The target is a lysozyme inhibitor LprI family protein from Pseudoxanthomonas, or possibly one domain of it.

Target sequence: MEELSARSRIPTSELRQLLDDCERTQRSMNICAFRNFVAWDLELDAALKAKRESASLQCRADLDRAHAAWEAERDRACYEETEVDAGGSMRPMLISGCKTDLTRARLVFVGKMDACP

Starting binder, a nanobody numbered sequentially along its chain: QVQLQESGGGLVQAGGSLRLSCAASGSTISSAYMTWYRQAPGKQREWVATMMPRGGLDYASSVEGRFTLSRDNAKNTVYLQMNSLKPEDTAVYYCNLLRRRVRYWGQGTQVTVSS

A model of the two together, with the target as the first chain:
């Protein structure tokens, strides 16, 4: 809840109401989709942390640089993919879904990655 | 297999009206986002209006007040009533069904508004 509140800049009391029924309003659908993205993003962070802990200092720097570049491209690609929906209230939900899909795929990749020496 | 069939396009004079239909098969429209897009010659496809799964409506500012979405669940069909048409509404109109992040498109129907 606190992580979702920090990332969304929505107070936790309001988030509780929005999340009570994800299908009640488009705003609820948007925040429920965003919550799902945040959950997967946190899973990816944990998996990367585990890889970092078994890595040399140089490898950690390389991992951090690669992750930041991947995050920037994920965000750019998802904004571009949903550009046709600009102006519509469902676009935030579609962006979150896109980011979720790319984050889940990256989590699989990170899980199969060898720890660098 | 989800299929969408648009109909109801045609030629109309400015100020006139048309009603577009989008009949769906293979998925119920009440569980999906039903959206109209349009594409004028030489332009990018643009969003026009969306009907949400629970029936909420959202319109592009360029058409709000002139266009109205509705549906007939028994016929599994969404309608776009277009009133006070302008030459700038001339485009191919596409129906789109979005469910569980999968999109399905119709072939489009031509709307031409003469001045």

All structures and effects described here are computed rather than measured, and real binding may differ.

Problem. The binder's T50, in CDR2, rests against the target's M90. Characterise the predicted effect of T50A on binding.

Solution. Unfavourable: predicted binding suffers. Alanine keeps no lasting contact with the target, and the binder's P53 also loses the target's M29. The shorter side chain probably leaves a gap beside M90. The starting design remains the template, the best design so far, on which the next mutant is built.

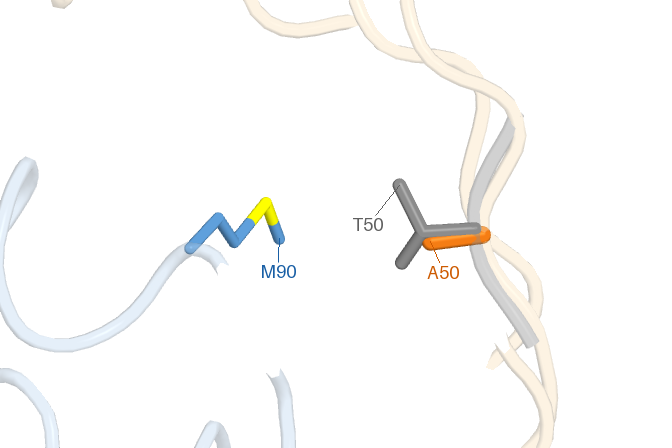
T50A beside the target's M90, with the old side chain in gray, the new one in orange and target residues in blue. These views use one predicted model apiece and draw its polar contacts as dashes; the description keeps to bonds found in a majority of the models.

Problem. The binder's Y33, in CDR1, hydrogen-bonds to the target's Q26 and lies against Q26, M29, M90 and M93. Is Y33H predicted to be a gain-of-affinity substitution?

Solution. Yes, predicted affinity improves. Histidine keeps the hydrogen bond and the methionine contacts, while the binder's M52 now reaches the target's M29. A smaller polar ring may fit this methionine-rich patch more comfortably. Y33H joins the template.

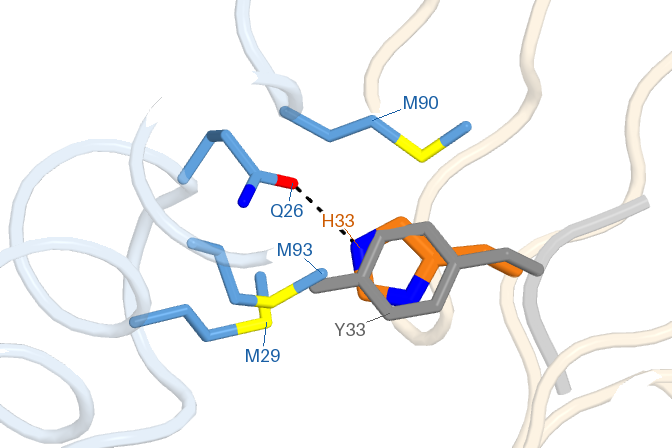
Y33H among the target's Q26, M29, M90 and M93.

Problem. The binder's H33 now bonds to the target's Q26 and nestles among M29, M90 and M93. Tag the H33W mutant's predicted binding with one of: better, worse, tie.

Solution. Worse, as modelled. Tryptophan has the same partners, but the binder's M52 loses the target's M29. That contact is also absent with tyrosine, suggesting that larger rings crowd their neighbours. H33 stays.

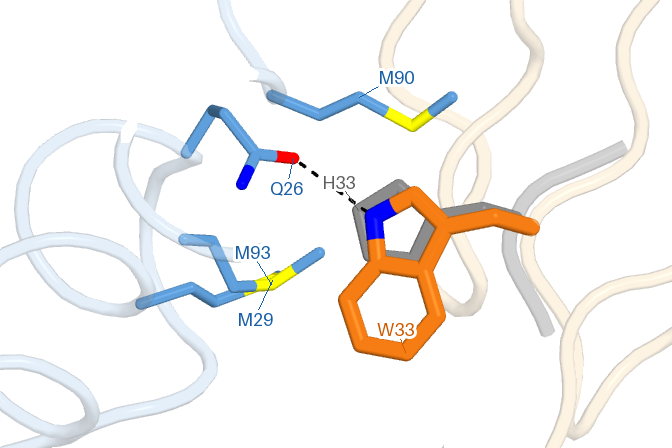
H33W with the target's Q26, M29, M90 and M93.

Problem. The binder's D58, in CDR2, hydrogen-bonds to the side chain and backbone of the target's S89. Its R103, in CDR3, forms a salt bridge with the target's D85. Is D58S with R103I expected to weaken or strengthen binding?

Solution. It weakens predicted binding greatly, and the binder can no longer be placed reliably. Serine is shorter than aspartate and isoleucine has no charge, so both holds on this target loop may be lost. Their shares cannot be separated here, and neither mutation is kept.

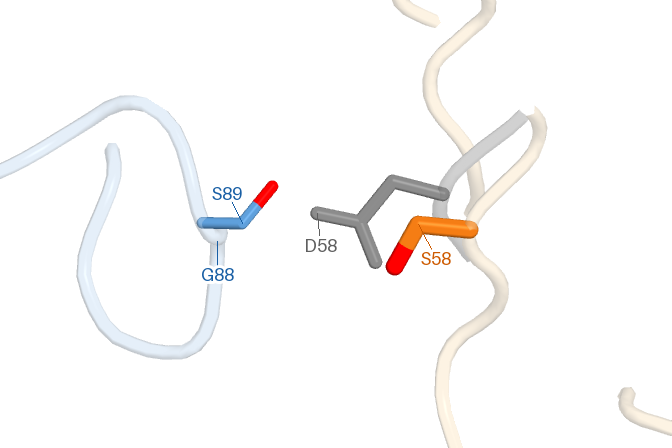
D58S near the target's G88 and S89.

Problem. The binder's R54, in CDR2, forms salt bridges with the target's D21 and E23. Its L98, in CDR3, only grazes the target's M90, M93 and L94. Pick the word for the predicted binding of R54S with L98V: stronger or weaker?

Solution. Weaker, by prediction. S54 has no persistent partner, V98 just brushes the target's L94, and the binder's M52 loses the target's M29. Removing a positive charge from an acidic loop is a plausible cause, though the shorter V98 may contribute. The template stands.

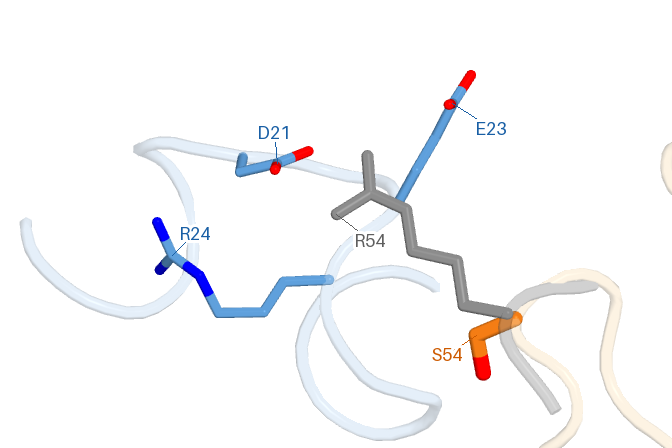
R54S facing the target's D21, E23 and R24.

Problem. The binder's D58 holds the target's S89 through side-chain and backbone hydrogen bonds. Characterise the predicted effect of D58L.

Solution. Strongly unfavourable: predicted binding suffers badly, and no dependable binding arrangement emerges. Leucine is close to aspartate in size but cannot accept hydrogen bonds with its side chain. This single mutation suggests that the polar hold on S89 is a key anchor. D58 stays.

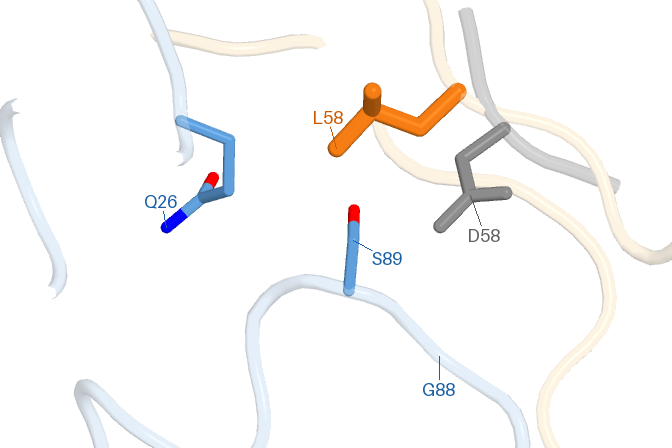
D58L near the target's Q26, G88 and S89.

Problem. In CDR3, the binder's R101 touches the target's G97 and pairs with D101, while its R103 pairs with the target's D85. Is R101Y with R103S predicted to give a gain of affinity?

Solution. No, it reduces predicted affinity. Y101 lies along the target's M93 and G97, and S103 makes no stable contact. Both positions give up their salt bridges, and the ring's packing apparently fails to make up the combined loss. Neither mutation is adopted.

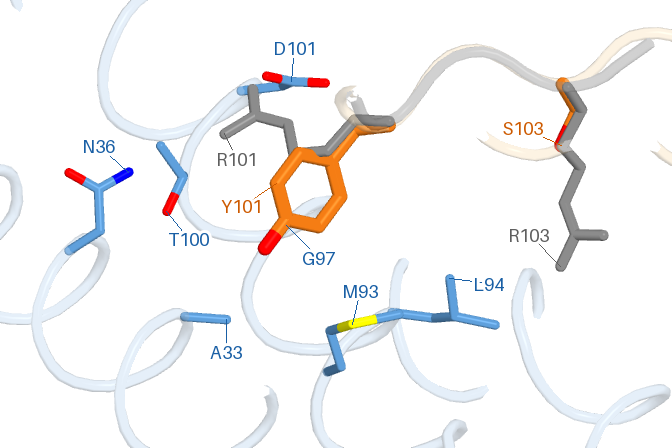
R101Y and R103S, with target residues including M93, G97 and D101.

Problem. The binder's M52, in CDR2, leans on the target's Q26 and M29, and its R103 pairs with the target's D85. Tag the predicted binding of M52N with R103K: better, worse or tie.

Solution. Better, as modelled. N52 still touches M29, and K103 preserves the salt bridge. The binder's L98 settles against the target's L94, although its H33 loses M29. More compact side chains may let the surfaces seat differently, but neither mutation can be credited alone. Both enter the template.

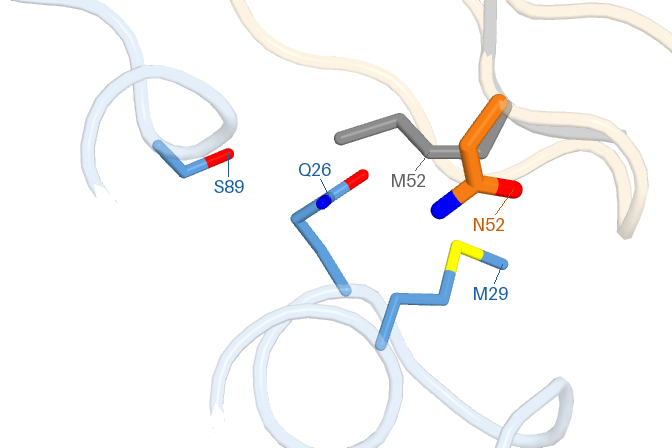
M52N near the target's Q26, M29 and S89.

Problem. In CDR2, the binder's P53 touches the target's M29, and its R54 pairs with the target's D21 and E23. Is P53L with R54L expected to weaken or strengthen binding?

Solution. It weakens predicted binding sharply. L53 finds no regular partner, while L54 touches E23 and M29 without any salt bridge. The hydrogen bond to the target's Q26 passes from the binder's H33 to its N52. Losing the charge, the proline's rigidity or both may explain the drop. The template is unchanged.

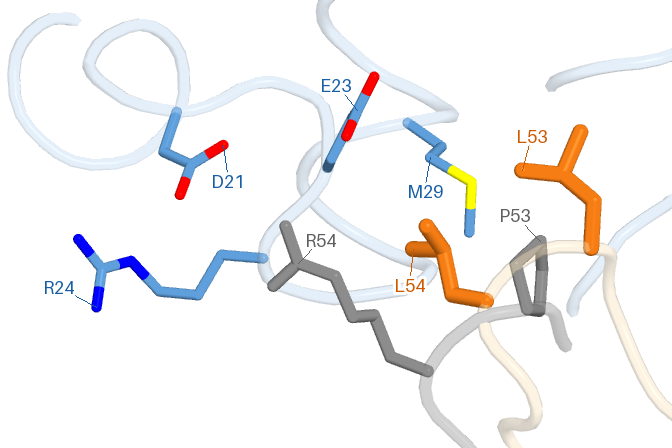
R54L and P53L beside the target's D21, E23, R24 and M29.

Problem. The binder's T35, in CDR1, makes only glancing contact with the target's M90, and its R54 pairs with the target's D21 and E23. Pick the word for the predicted binding of T35W with R54E: stronger or weaker?

Solution. Much weaker, by prediction, with the binder's placement left uncertain. Glutamate would face a loop of its own charge, and tryptophan may be too large for threonine's space. Either could be enough, and both are dropped.

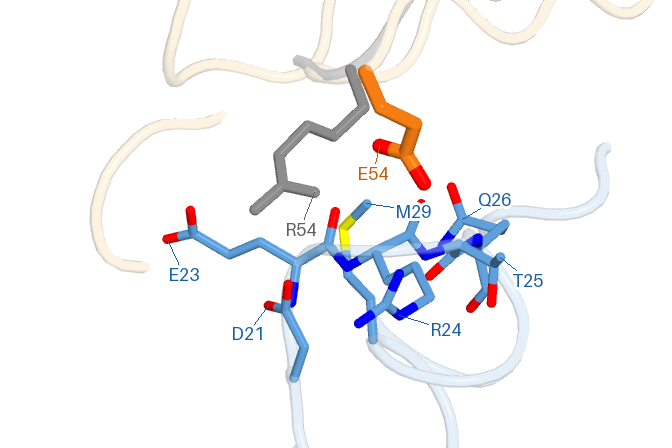
R54E with target residues including D21, E23 and R24.

Problem. The binder's N52 touches the target's M29, and its K103 forms the salt bridge with the target's D85. Characterise the predicted effect of N52P with K103A.

Solution. Unfavourable: predicted binding suffers. P52 only skims the target's Q26, and A103 loses hold of the target. Elsewhere, the binder's R54, L98 and R101 lose, respectively, the E23 salt bridge, the L94 contact and the G97 contact. A second consecutive proline may distort CDR2, and the missing charge may loosen CDR3. Neither mutation is carried forward.

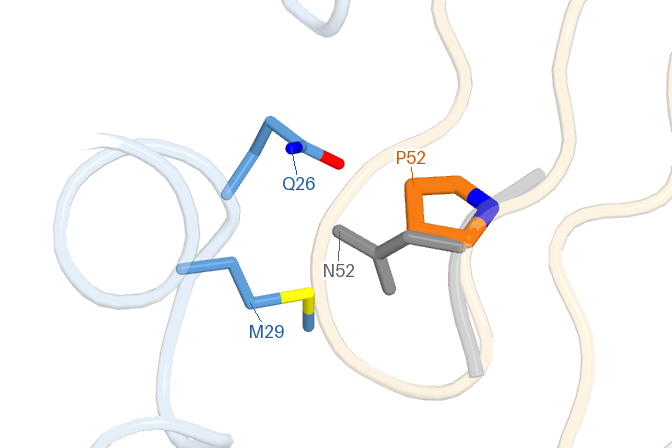
N52P near the target's Q26 and M29.

Problem. The binder's P53 sits against the target's M29, while its R54 bridges to the target's D21 and E23. Is P53Y with R54W predicted to give a gain of affinity?

Solution. No, it greatly reduces predicted affinity. Y53 touches and hydrogen-bonds to E23, and W54 spreads over the target's E23, R24, T25 and M29. Broad aromatic contact seems a poor exchange for the salt bridges and the proline, so the template keeps both original residues.

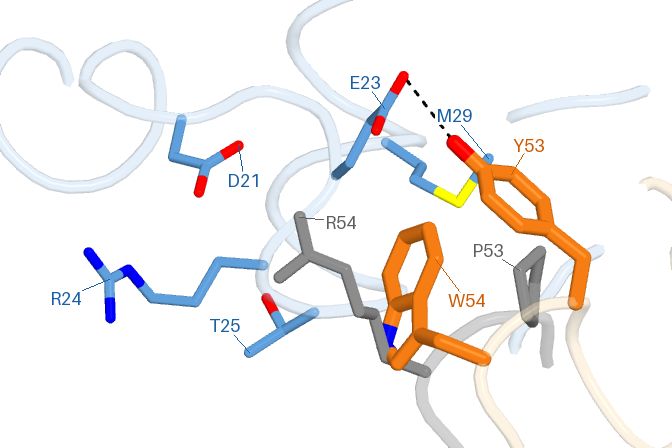
R54W and P53Y with the target's D21, E23, R24, T25 and M29.

Problem. The binder's N52 rests on the target's M29. Tag the N52H mutant's predicted binding with one of: better, worse, tie.

Solution. Worse, as modelled. Histidine leaves M29 to touch the target's Q26 and hydrogen-bond to S89, while the binder's R101 loses the target's G97. The ring may nudge the binder out of its preferred seating, at a cost that the new bond does not repay. N52 stays.

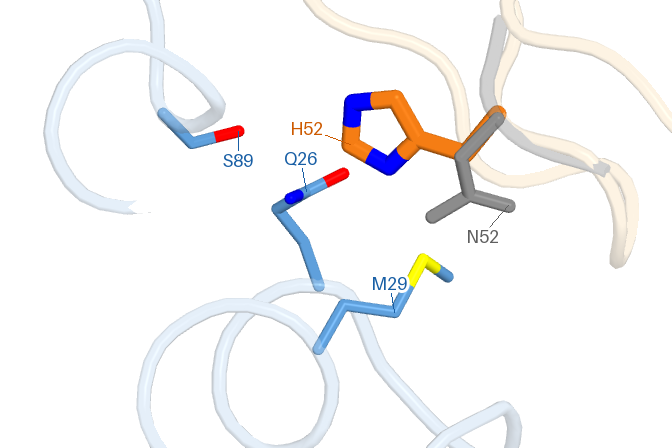
N52H among the target's Q26, M29 and S89.

Problem. The binder's D58 hydrogen-bonds to the target's S89. Its R101 touches the target's G97 and pairs with D101, but also lies near the target's like-charged R104. Is D58S with R101G expected to weaken or strengthen binding?

Solution. It weakens predicted binding severely, leaving no trustworthy model of the complex. Every mutant lacking D58 has ended this way, which points to the lost S89 anchor, although glycine also removes a side chain and may make CDR3 floppier. Neither mutation is kept.

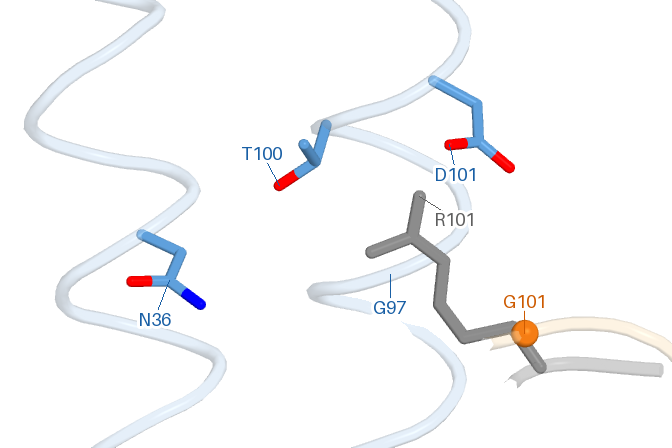
R101G near the target's N36, G97, T100 and D101.

Problem. The binder's N52 is in contact with the target's M29. Pick the word for the N52Y mutant's predicted binding: stronger or weaker?

Solution. Weaker, by prediction. Like histidine, tyrosine trades M29 for the target's Q26 and S89, and the binder's R101 again loses G97. The binder's H33 regains M29 and its R54 bonds to the backbone of the target's E23, yet these additions fall short. Rings seem poorly suited to this position, and N52 remains.

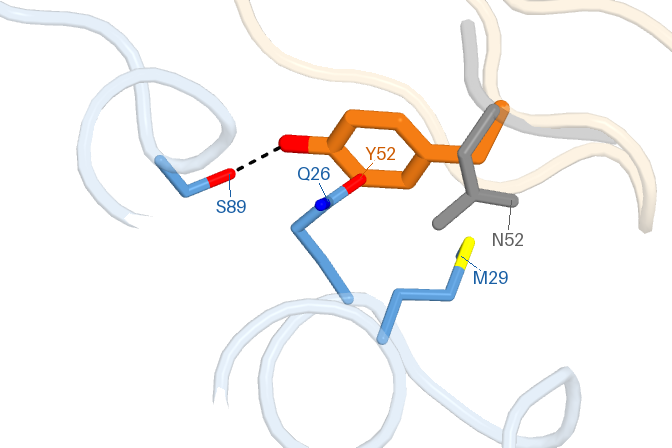
N52Y with the target's Q26, M29 and S89.

Problem. The binder's K103 pairs with the target's D85. Characterise the predicted effect of K103E.

Solution. Strongly unfavourable: predicted binding falls steeply. E103 holds no consistent contact, the binder shifts on the target, and its L98 comes away from the target's L94. Repulsion from D85 probably replaces attraction, which would explain why this mutant loses more than those with serine or alanine here. K103 stays.

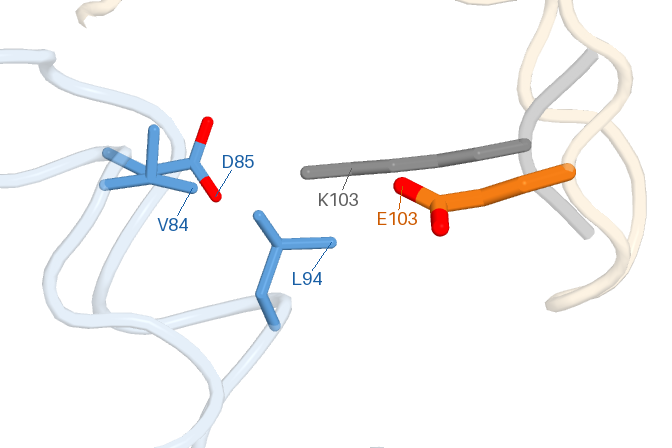
K103E near the target's V84, D85 and L94.

Problem. The binder's R101 touches the target's G97 and pairs with D101, close to the target's positive R104. Is R101Y alone predicted to be a gain-of-affinity substitution?

Solution. No, predicted affinity is about the same. Tyrosine lies against the target's M93 and G97, and this packing, with relief from R104's repulsion, may offset the lost salt bridge. That points to R103S as the likelier liability in the earlier pair, although the template then was different. R101 is retained.

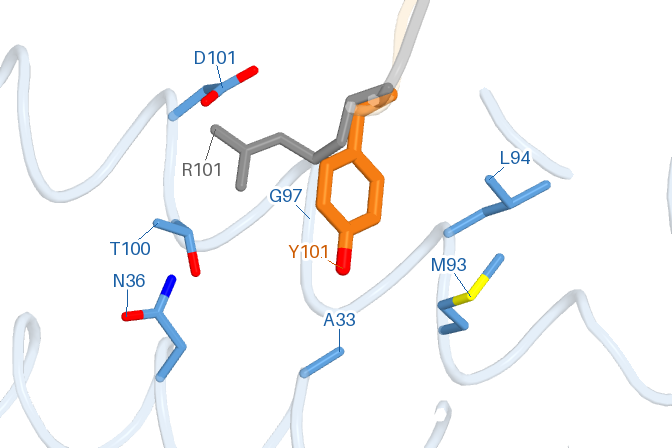
R101Y with target residues including M93, G97 and D101.

The best design overall carries Y33H, M52N and R103K. It is predicted to bind far better than the starting design, and its interface is modelled with confidence.

Final sequence: QVQLQESGGGLVQAGGSLRLSCAASGSTISSAHMTWYRQAPGKQREWVATMNPRGGLDYASSVEGRFTLSRDNAKNTVYLQMNSLKPEDTAVYYCNLLRRRVKYWGQGTQVTVSS

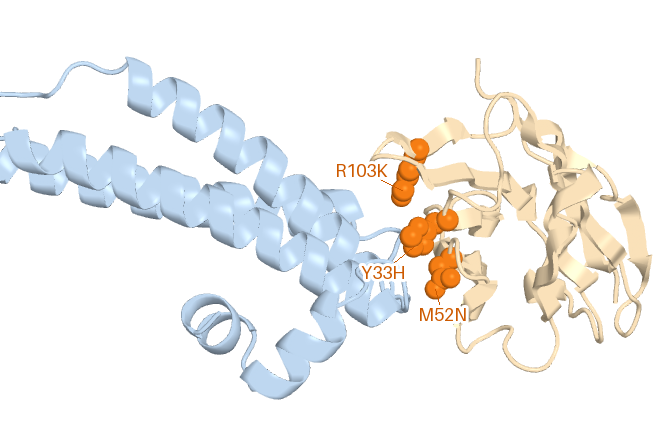
The final complex, with the target in pale blue, the binder in pale orange and the side chains that differ from the start as orange spheres.

The predictions favour a binder that holds the target's loops with matched polar and charged groups. Binder position 58 needs its aspartate for the target's S89, and position 103 a positive side chain, lysine or arginine, for D85. Arginine at 54 suits the acidic D21 and E23, though it was only replaced alongside other mutations. The framework residues Y37, R45 and W47, never varied, cover the target's V84, D85, G87 and G88.

Against the target's helices, the predictions favour modest side chains: histidine at binder position 33 for Q26, M90 and M93, threonine at 50 for M90, and asparagine at 52 with proline at 53 for M29. The binder's L98 rests on L94, and position 101 accepts arginine or tyrosine.

They disfavour larger rings at 33, rings at 52, trimming 50 to alanine, removing D58, and placing negative charge opposite the target's acidic residues. Extra contacts alone do not promise better predicted binding.